Minibinder variants against a Capnocytophaga RelE/ParE family protein

The target is a plasmid stabilization system protein of the RelE/ParE family, from Capnocytophaga.

Target sequence: MGAKDDELRIVWMPKAQIQYLDALLFWMKKTFSRSYSDKIETEVEKIANLLKQTPRIGQKVYDIENTTEELRRVIVLHNFSIYYKIIEDKKEIRFIVFWDNRNDPDELDLN

Starting binder sequence: NKEDDKFLRKAIRIVKNIAKQISDALEGKGERPDIEGFDFGEFLDRLDDFAKKIKDKELREEYFEARNELVKVALEMQ

Modelled complex:
């Protein structure tokens, strides 16, 4: 019995959506294949479903400890991170950033 | 090919969803998305290059239609 009426829903914020699509496109072009990008899609779907059931499984991110909305991170396929927030009163899990961990960490903007 | 068409259809859905979130925010129906300072130009250039290679004319036109709507609402938000 999957989670149903009490299930949190995934909301992709525009920045995360752009980063996700851009990552898929980048790896399709770099590898001349959809094989790796399809794996990314599959793992993102698996993680999204897991978060609906177990939203606090992601590691807390220290950089926002002075806010009432904590930011969490999960690893996807070893090389990508999804940064997300849980909005309890709206029953939402908001994907804020989709990040390729091989990118320059100085360009990561969580704020 | 069929896989490239599939990807472009996904891109169209995402582009439309972003445009809808911006449009809803402009109408006071949703939270303002965190897109200030984001350079849509580089993002859209990469998608445009991909879309131009798609042989299905109607699919290409659907993409550019969605793409142009995103640009329109993004400019209105600025």
């Amino acid at each position: 019995m999957g989670a149903k009426d009490d299930e949190l829903r995934i909301v992709w914020m525009p920045k995360a959506q752009i980063q996700y699509l851009d990552a898929l496109l980048f790896w399709m072009k770099k590898t001349f294949s959809r094989s790796y990008s399809d794996k990314i899609e599959t793992e993102v779907e698996k993680i999204a479903n897991l978060l609906k059931q177990t939203p606090r499984i992601g590691q807390k991110v220290y950089d926002i400890e002075n806010t009432t909305e904590e930011l969490r991170r999960v690893i996807v396929l070893h090389n990508f991170s999804i940064y997300y927030k849980i909005i309890e009163d709206k029953k939402e899990i908001r994907f804020i950033v989709f990040w390729d961990n091989r990118n320059d960490p100085d360009e990561l903007d969580l704020n | 090919n069929k896989e490239d068409d599939k990807f472009l259809r996904k891109a169209i859905r995402i582009v439309k969803n972003i445009a809808k979130q911006i449009s809803d925010a402009l109408e006071g129906k949703g939270e303002r998305p965190d897109i200030e300072g984001f350079d849509f130009g580089e993002f859209l250039d990469r998608l445009d290059d991909f879309a131009k290679k798609i042989k299905d004319k109607e699919l290409r036109e659907e993409y550019f239609e969605a793409r142009n709507e995103l640009v329109k609402v993004a400019l209105e938000m600025q």

All structures and binding changes described here are computed predictions, not laboratory measurements.

Step 1. With the starting binder as the template, Phe7Asp makes the modelled interaction much weaker. In the binder's first helix, Phe7 rests on a hydrophobic patch formed by target Leu21, Leu24, Leu25 and Met28. The aspartate variant cannot be placed reliably, so its contacts are unknown, but a short, charged side chain is probably a poor cover for this surface.

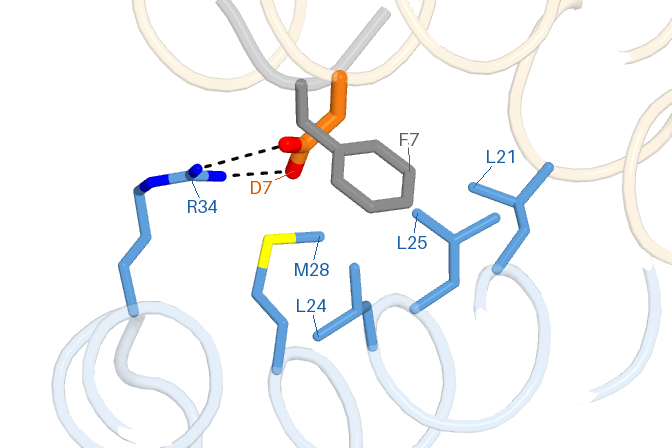
Binder swap Phe7Asp, with the old side chain in gray, the new one in orange, and target Leu21, Leu24, Leu25, Met28 and Arg34 in blue. Dashes in these pictures mark polar contacts in a single prediction; the discussion ignores those that don't recur across predictions.

Step 2. Gln21Met leaves predicted affinity about the same, and the template stays. This first-helix glutamine hydrogen-bonds to the backbone of target Trp12 and lies against target Pro14. Methionine keeps only the proline contact, which suggests that the hydrogen bond is dispensable.

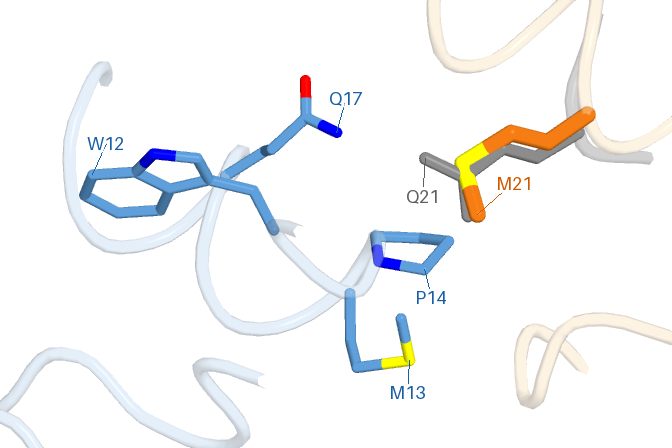
Binder swap Gln21Met beside target Trp12, Met13, Pro14 and Gln17.

Step 3. Phe50Tyr has little effect on the modelled interaction and is not kept. From the binder's second helix, Phe50 meets target Leu25 and Met28. Tyrosine retains Leu25 and trades Met28 for a hydrogen bond to target Arg34, which also gains a salt bridge with binder Asp4. The gains and the loss may roughly cancel.

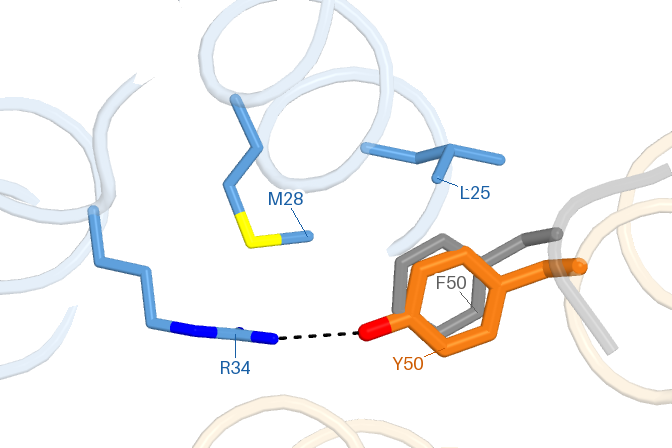
Binder swap Phe50Tyr with target Leu25, Met28 and Arg34.

Step 4. Asp4Gln is expected to leave affinity essentially unchanged. In this template, the first-helix aspartate only grazes target Met28, and glutamine makes similarly faint contact with target Arg34. Neither is much engaged, and the aspartate stays.

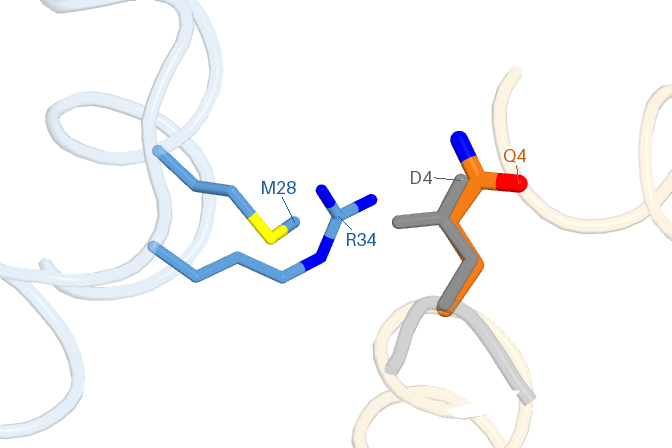
Binder swap Asp4Gln near target Met28 and Arg34.

Step 5. With Phe43Leu, the modelled interaction gets weaker, so the swap is dropped. Leucine preserves this second-helix position's contacts with target Ile18 and Leu21 and also reaches Asp22, which does not readily explain the decline. Elsewhere the changes are mixed: binder Lys10 loses target Leu24, and binder Glu31 loses its salt bridge to target Lys90. Binder Asp4 and Asp34 gain bridges to target Arg34 and Lys15, respectively, though Asp34 also approaches the like-charged target Asp109.

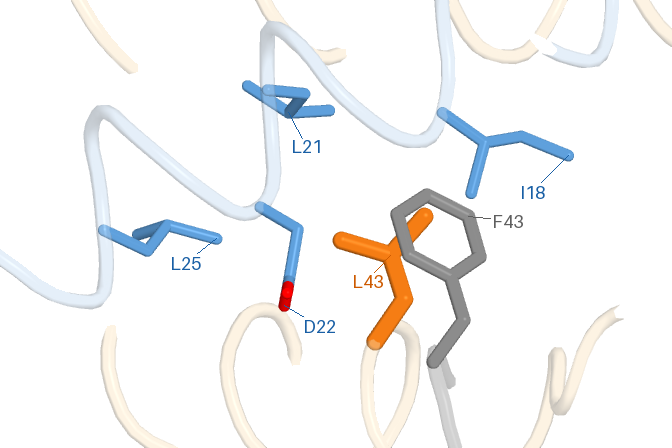
Binder swap Phe43Leu with target Ile18, Leu21, Asp22 and Leu25.

Step 6. Phe50Asp is expected to reduce affinity sharply and is set aside. The ring that covers target Leu25 and Met28 is gone, and no dependable binding arrangement emerges. Since tyrosine is tolerated here, the likely problem is replacing a broad aromatic surface with a small charged group.

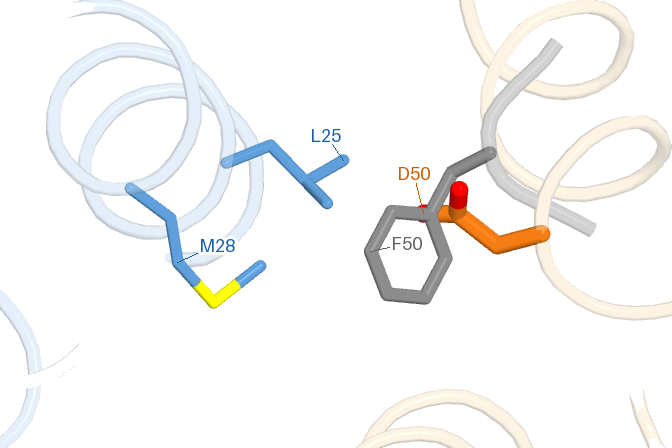
Binder swap Phe50Asp beside target Leu25 and Met28.

Step 7. After Phe40Val, predicted affinity holds about level, and the template is unchanged. Phe40, in the binder's second helix, touches target Ile18, whereas valine has no lasting contact with the target. Binder Asp34 pairs with target Lys15 while nearing Asp109, and binder Glu31 loses its bridge to target Lys90. The ring appears inessential.

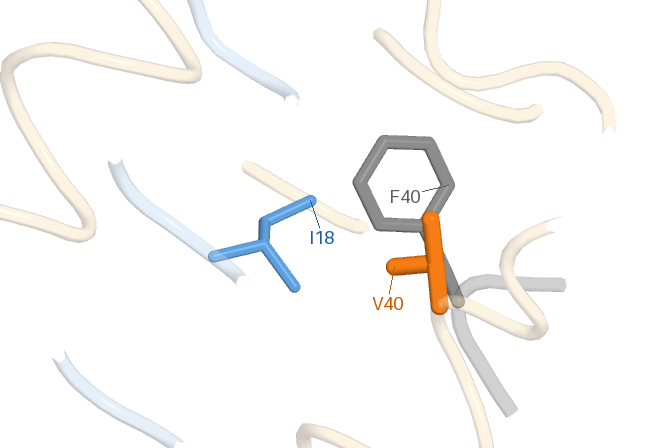
Binder swap Phe40Val near target Ile18.

Step 8. Phe40Ile makes no clear difference to the modelled interaction and is not adopted. Isoleucine only brushes target Ile18, where phenylalanine makes fuller contact. Binder Ile18, Phe38 and Phe43 also meet that residue in the template, which may be why position 40 can shrink without penalty.

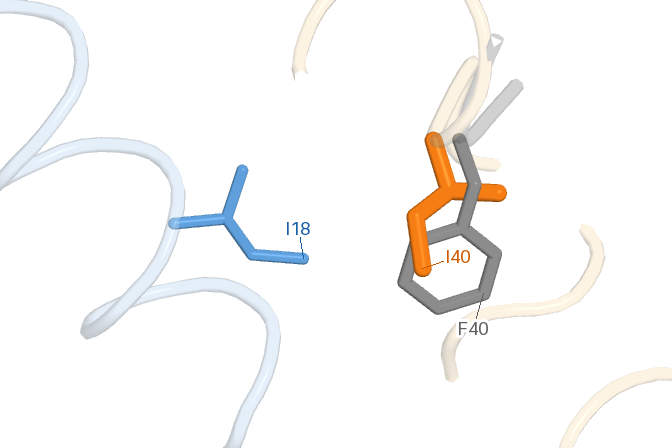
Binder swap Phe40Ile near target Ile18.

Step 9. Phe7Ile weakens the modelled interaction, so phenylalanine remains. Its contacts with target Leu21, Leu24, Leu25 and Met28 give way to a complex too uncertain to interpret. Hydrophobicity alone seems insufficient here, perhaps because a smaller, branched side chain cannot span the patch as a ring does.

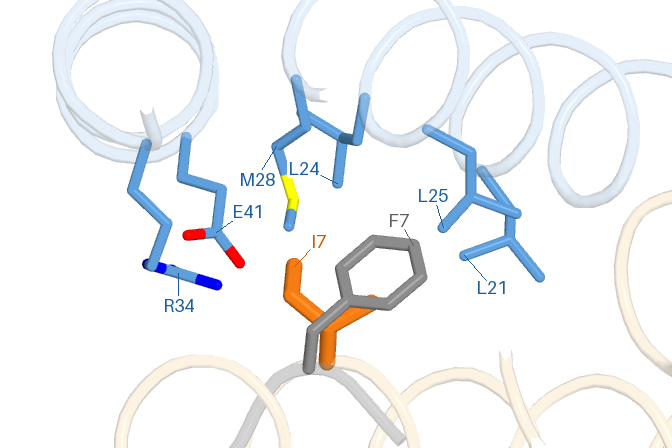
Binder swap Phe7Ile with target Leu21, Leu24, Leu25, Met28, Arg34 and Glu41.

Step 10. Asp34Leu leaves expected affinity roughly where it is. In the binder loop between the first two helices, aspartate scarcely reaches target Asn111, while leucine settles against it. The closer contact with this polar residue brings no evident benefit, and the swap is not kept.

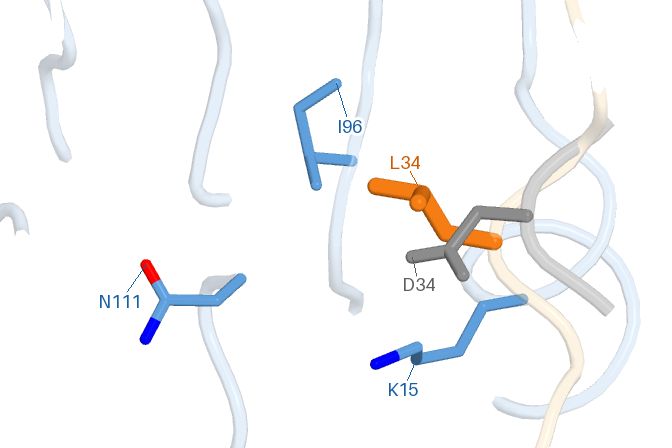
Binder swap Asp34Leu with target Lys15, Ile96 and Asn111.

Step 11. Phe43Arg is expected to enhance affinity, and this variant becomes the template. Arginine stays against target Ile18 but gives up Leu21, and binder Lys10 loses contact with target Tyr20. These changes do not account for the gain. One possibility is that arginine's long stem suits Ile18 while its charge complements nearby target Asp22, as neither phenylalanine nor leucine can, although no such salt bridge appears at this step.

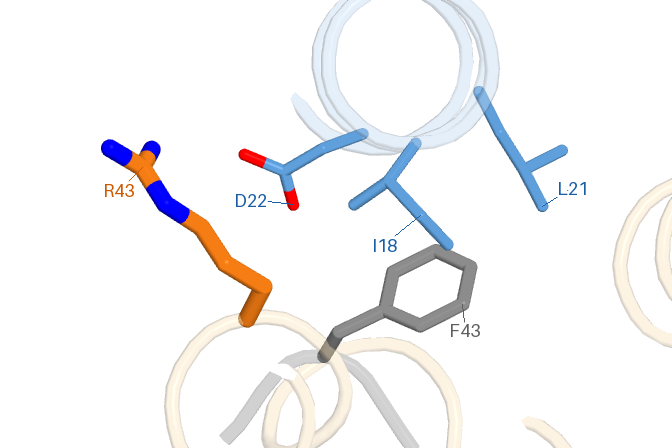
Binder swap Phe43Arg beside target Ile18, Leu21 and Asp22.

Step 12. Asn17Ser gives a weaker modelled interaction than the new template and is dropped. From the binder's first helix, asparagine hydrogen-bonds to target Gln17, which serine hardly touches. Serine can form hydrogen bonds too, but is probably too short to make this one.

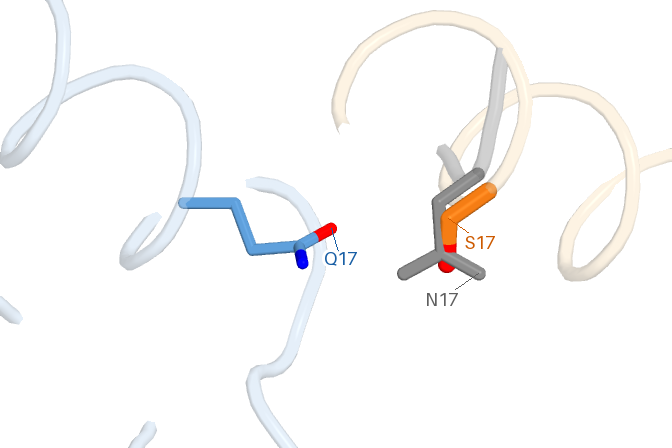
Binder swap Asn17Ser opposite target Gln17.

Step 13. With Leu47Ala, the modelled interaction gets stronger, and the swap joins Phe43Arg in the template. The second-helix leucine presses against target Leu21 and Leu25, whereas alanine only skims them. Binder Leu44 meanwhile comes into contact with target Ile18, so removing bulk may let the helix seat more comfortably.

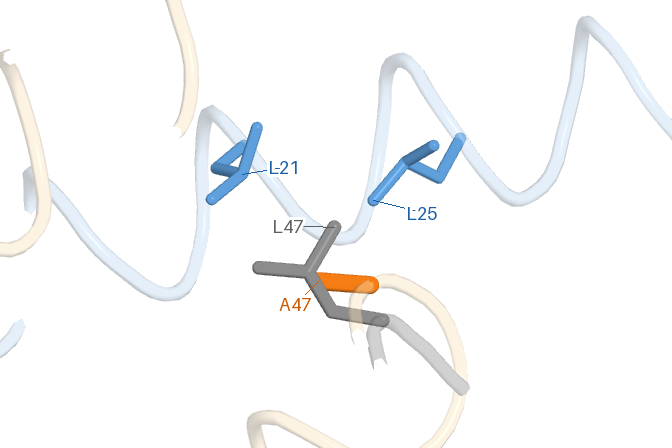
Binder swap Leu47Ala with target Leu21 and Leu25.

Step 14. Asp4His is expected to reduce affinity greatly and is not carried forward. In the current template, binder Asp4 forms a salt bridge with target Arg34. Histidine makes only glancing contact with that arginine, which now also meets binder Phe7. Losing the charge pair is a plausible cause. The template in step 4 lacks this bridge, which may explain why glutamine is tolerated there.

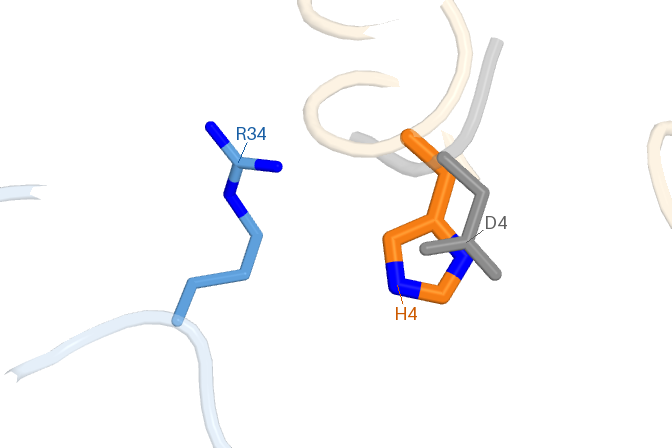
Binder swap Asp4His near target Arg34.

Step 15. Arg46Asp leaves the modelled interaction about as strong as before, and arginine stays. This second-helix arginine lies along target Asp22, Leu25 and Phe26 and forms a salt bridge with Asp22. Aspartate keeps the Leu25 contact and pairs with target Lys29 instead. The reversal is probably tolerated because either charge finds a partner.

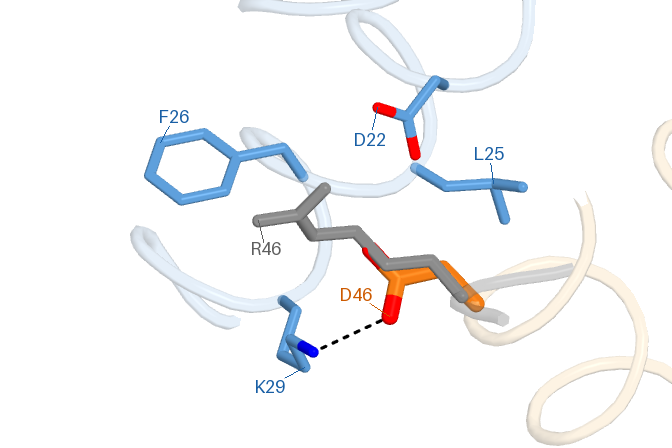
Binder swap Arg46Asp with target Asp22, Leu25, Phe26 and Lys29.

Step 16. Ile18Ala in the binder strengthens the modelled interaction and enters the template. The first-helix isoleucine contacts target Pro14, Gln17 and Ile18, while alanine retains only Pro14. Around it, binder Asn17, Ile22 and Asp34 gain close contact with target Gln17, Pro14 and Asn111, respectively, and binder Ile35 leaves Pro14. As at position 47, a smaller side chain may allow its neighbours a better fit.

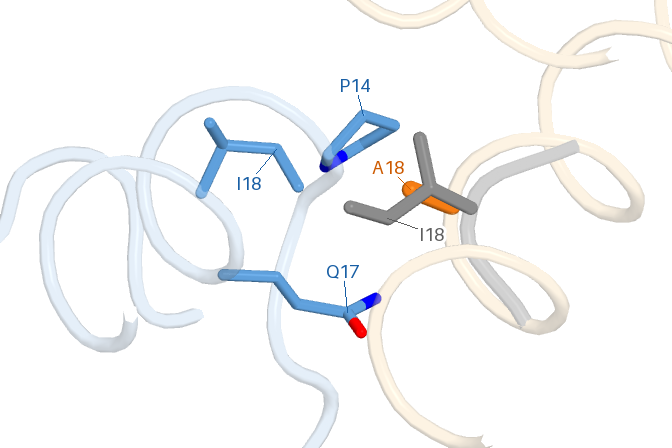
Binder swap Ile18Ala beside target Pro14, Gln17 and Ile18.

Step 17. Phe40Trp produces no appreciable change in predicted affinity, so the template stands. Binder Phe40 now touches target Pro14 and Ile18, and tryptophan extends this to Lys15. That target lysine also gains a salt bridge with binder Asp34 and a hydrogen bond with the backbone of binder Glu36. Despite these additions, position 40 again seems indifferent to side-chain size.

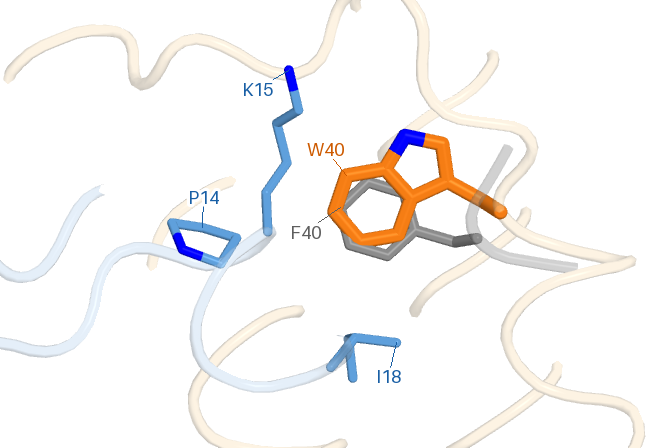
Binder swap Phe40Trp with target Pro14, Lys15 and Ile18.

Step 18. With Phe7Glu, the modelled interaction gets far weaker, and the swap is discarded. The contacts with target Leu21, Leu24, Leu25 and Met28 disappear, glutamate finds no stable partner, and the binder sits differently on the target. As with aspartate, a carboxylate appears unable to stand in for the ring on this nonpolar patch.

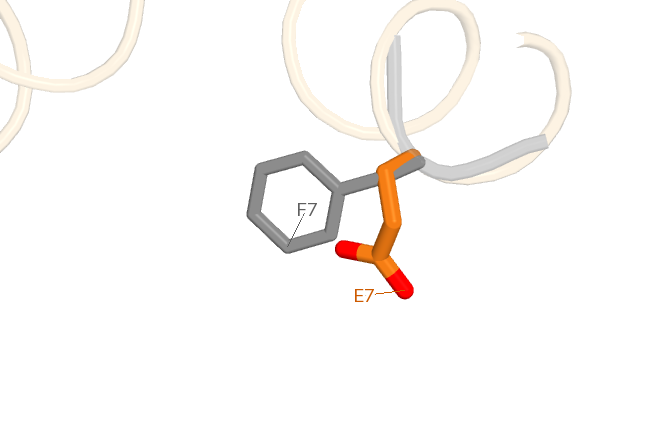
Binder swap Phe7Glu, with the old binder overlaid on the new pose and no target residue near enough to draw.

The best design overall is the template from step 16, carrying Ile18Ala, Phe43Arg and Leu47Ala. Its modelled interaction is much stronger than that of the starting binder, and its interface is predicted with confidence.

Final binder sequence: NKEDDKFLRKAIRIVKNAAKQISDALEGKGERPDIEGFDFGERLDRADDFAKKIKDKELREEYFEARNELVKVALEMQ

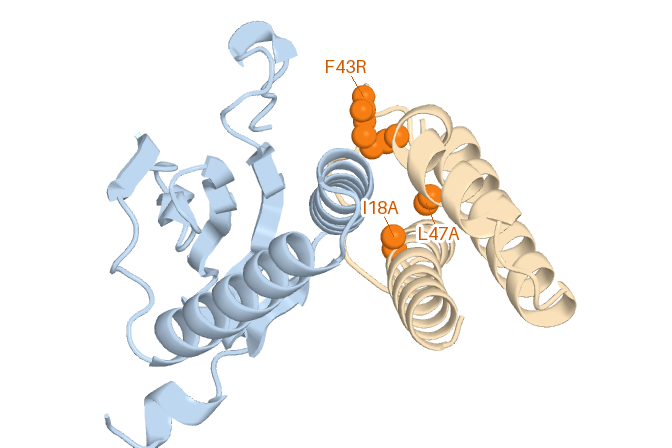
The whole final complex, with the target in pale blue, the binder in pale orange, and the changed side chains Ala18, Arg43 and Ala47 as orange spheres.

Against this target, the predictions favor aromatic cover for the hydrophobic helix face formed by Leu21, Leu24, Leu25 and Met28. Binder position 7 does best with phenylalanine among the residues tried, and position 50 accepts phenylalanine or tyrosine. They also favor polar side chains with suitable charge and reach: binder Asp4 opposite target Arg34, and binder Asn17 opposite target Gln17. Arginine is preferred at binder position 43, where in the final complex it both lies against target Ile18 and forms a salt bridge with target Asp22.

At binder positions 18 and 47, alanine is favored over the larger starting residues, apparently because it lets neighbouring side chains reach target Pro14 and Ile18. Binder positions 21, 34, 40 and 46 tolerate the swaps tried, with no predicted reward for extra contact. The choices to avoid are acidic residues or isoleucine at position 7, aspartate at 50, leucine at 43, serine at 17, and histidine at 4 when it displaces the salt bridge to target Arg34.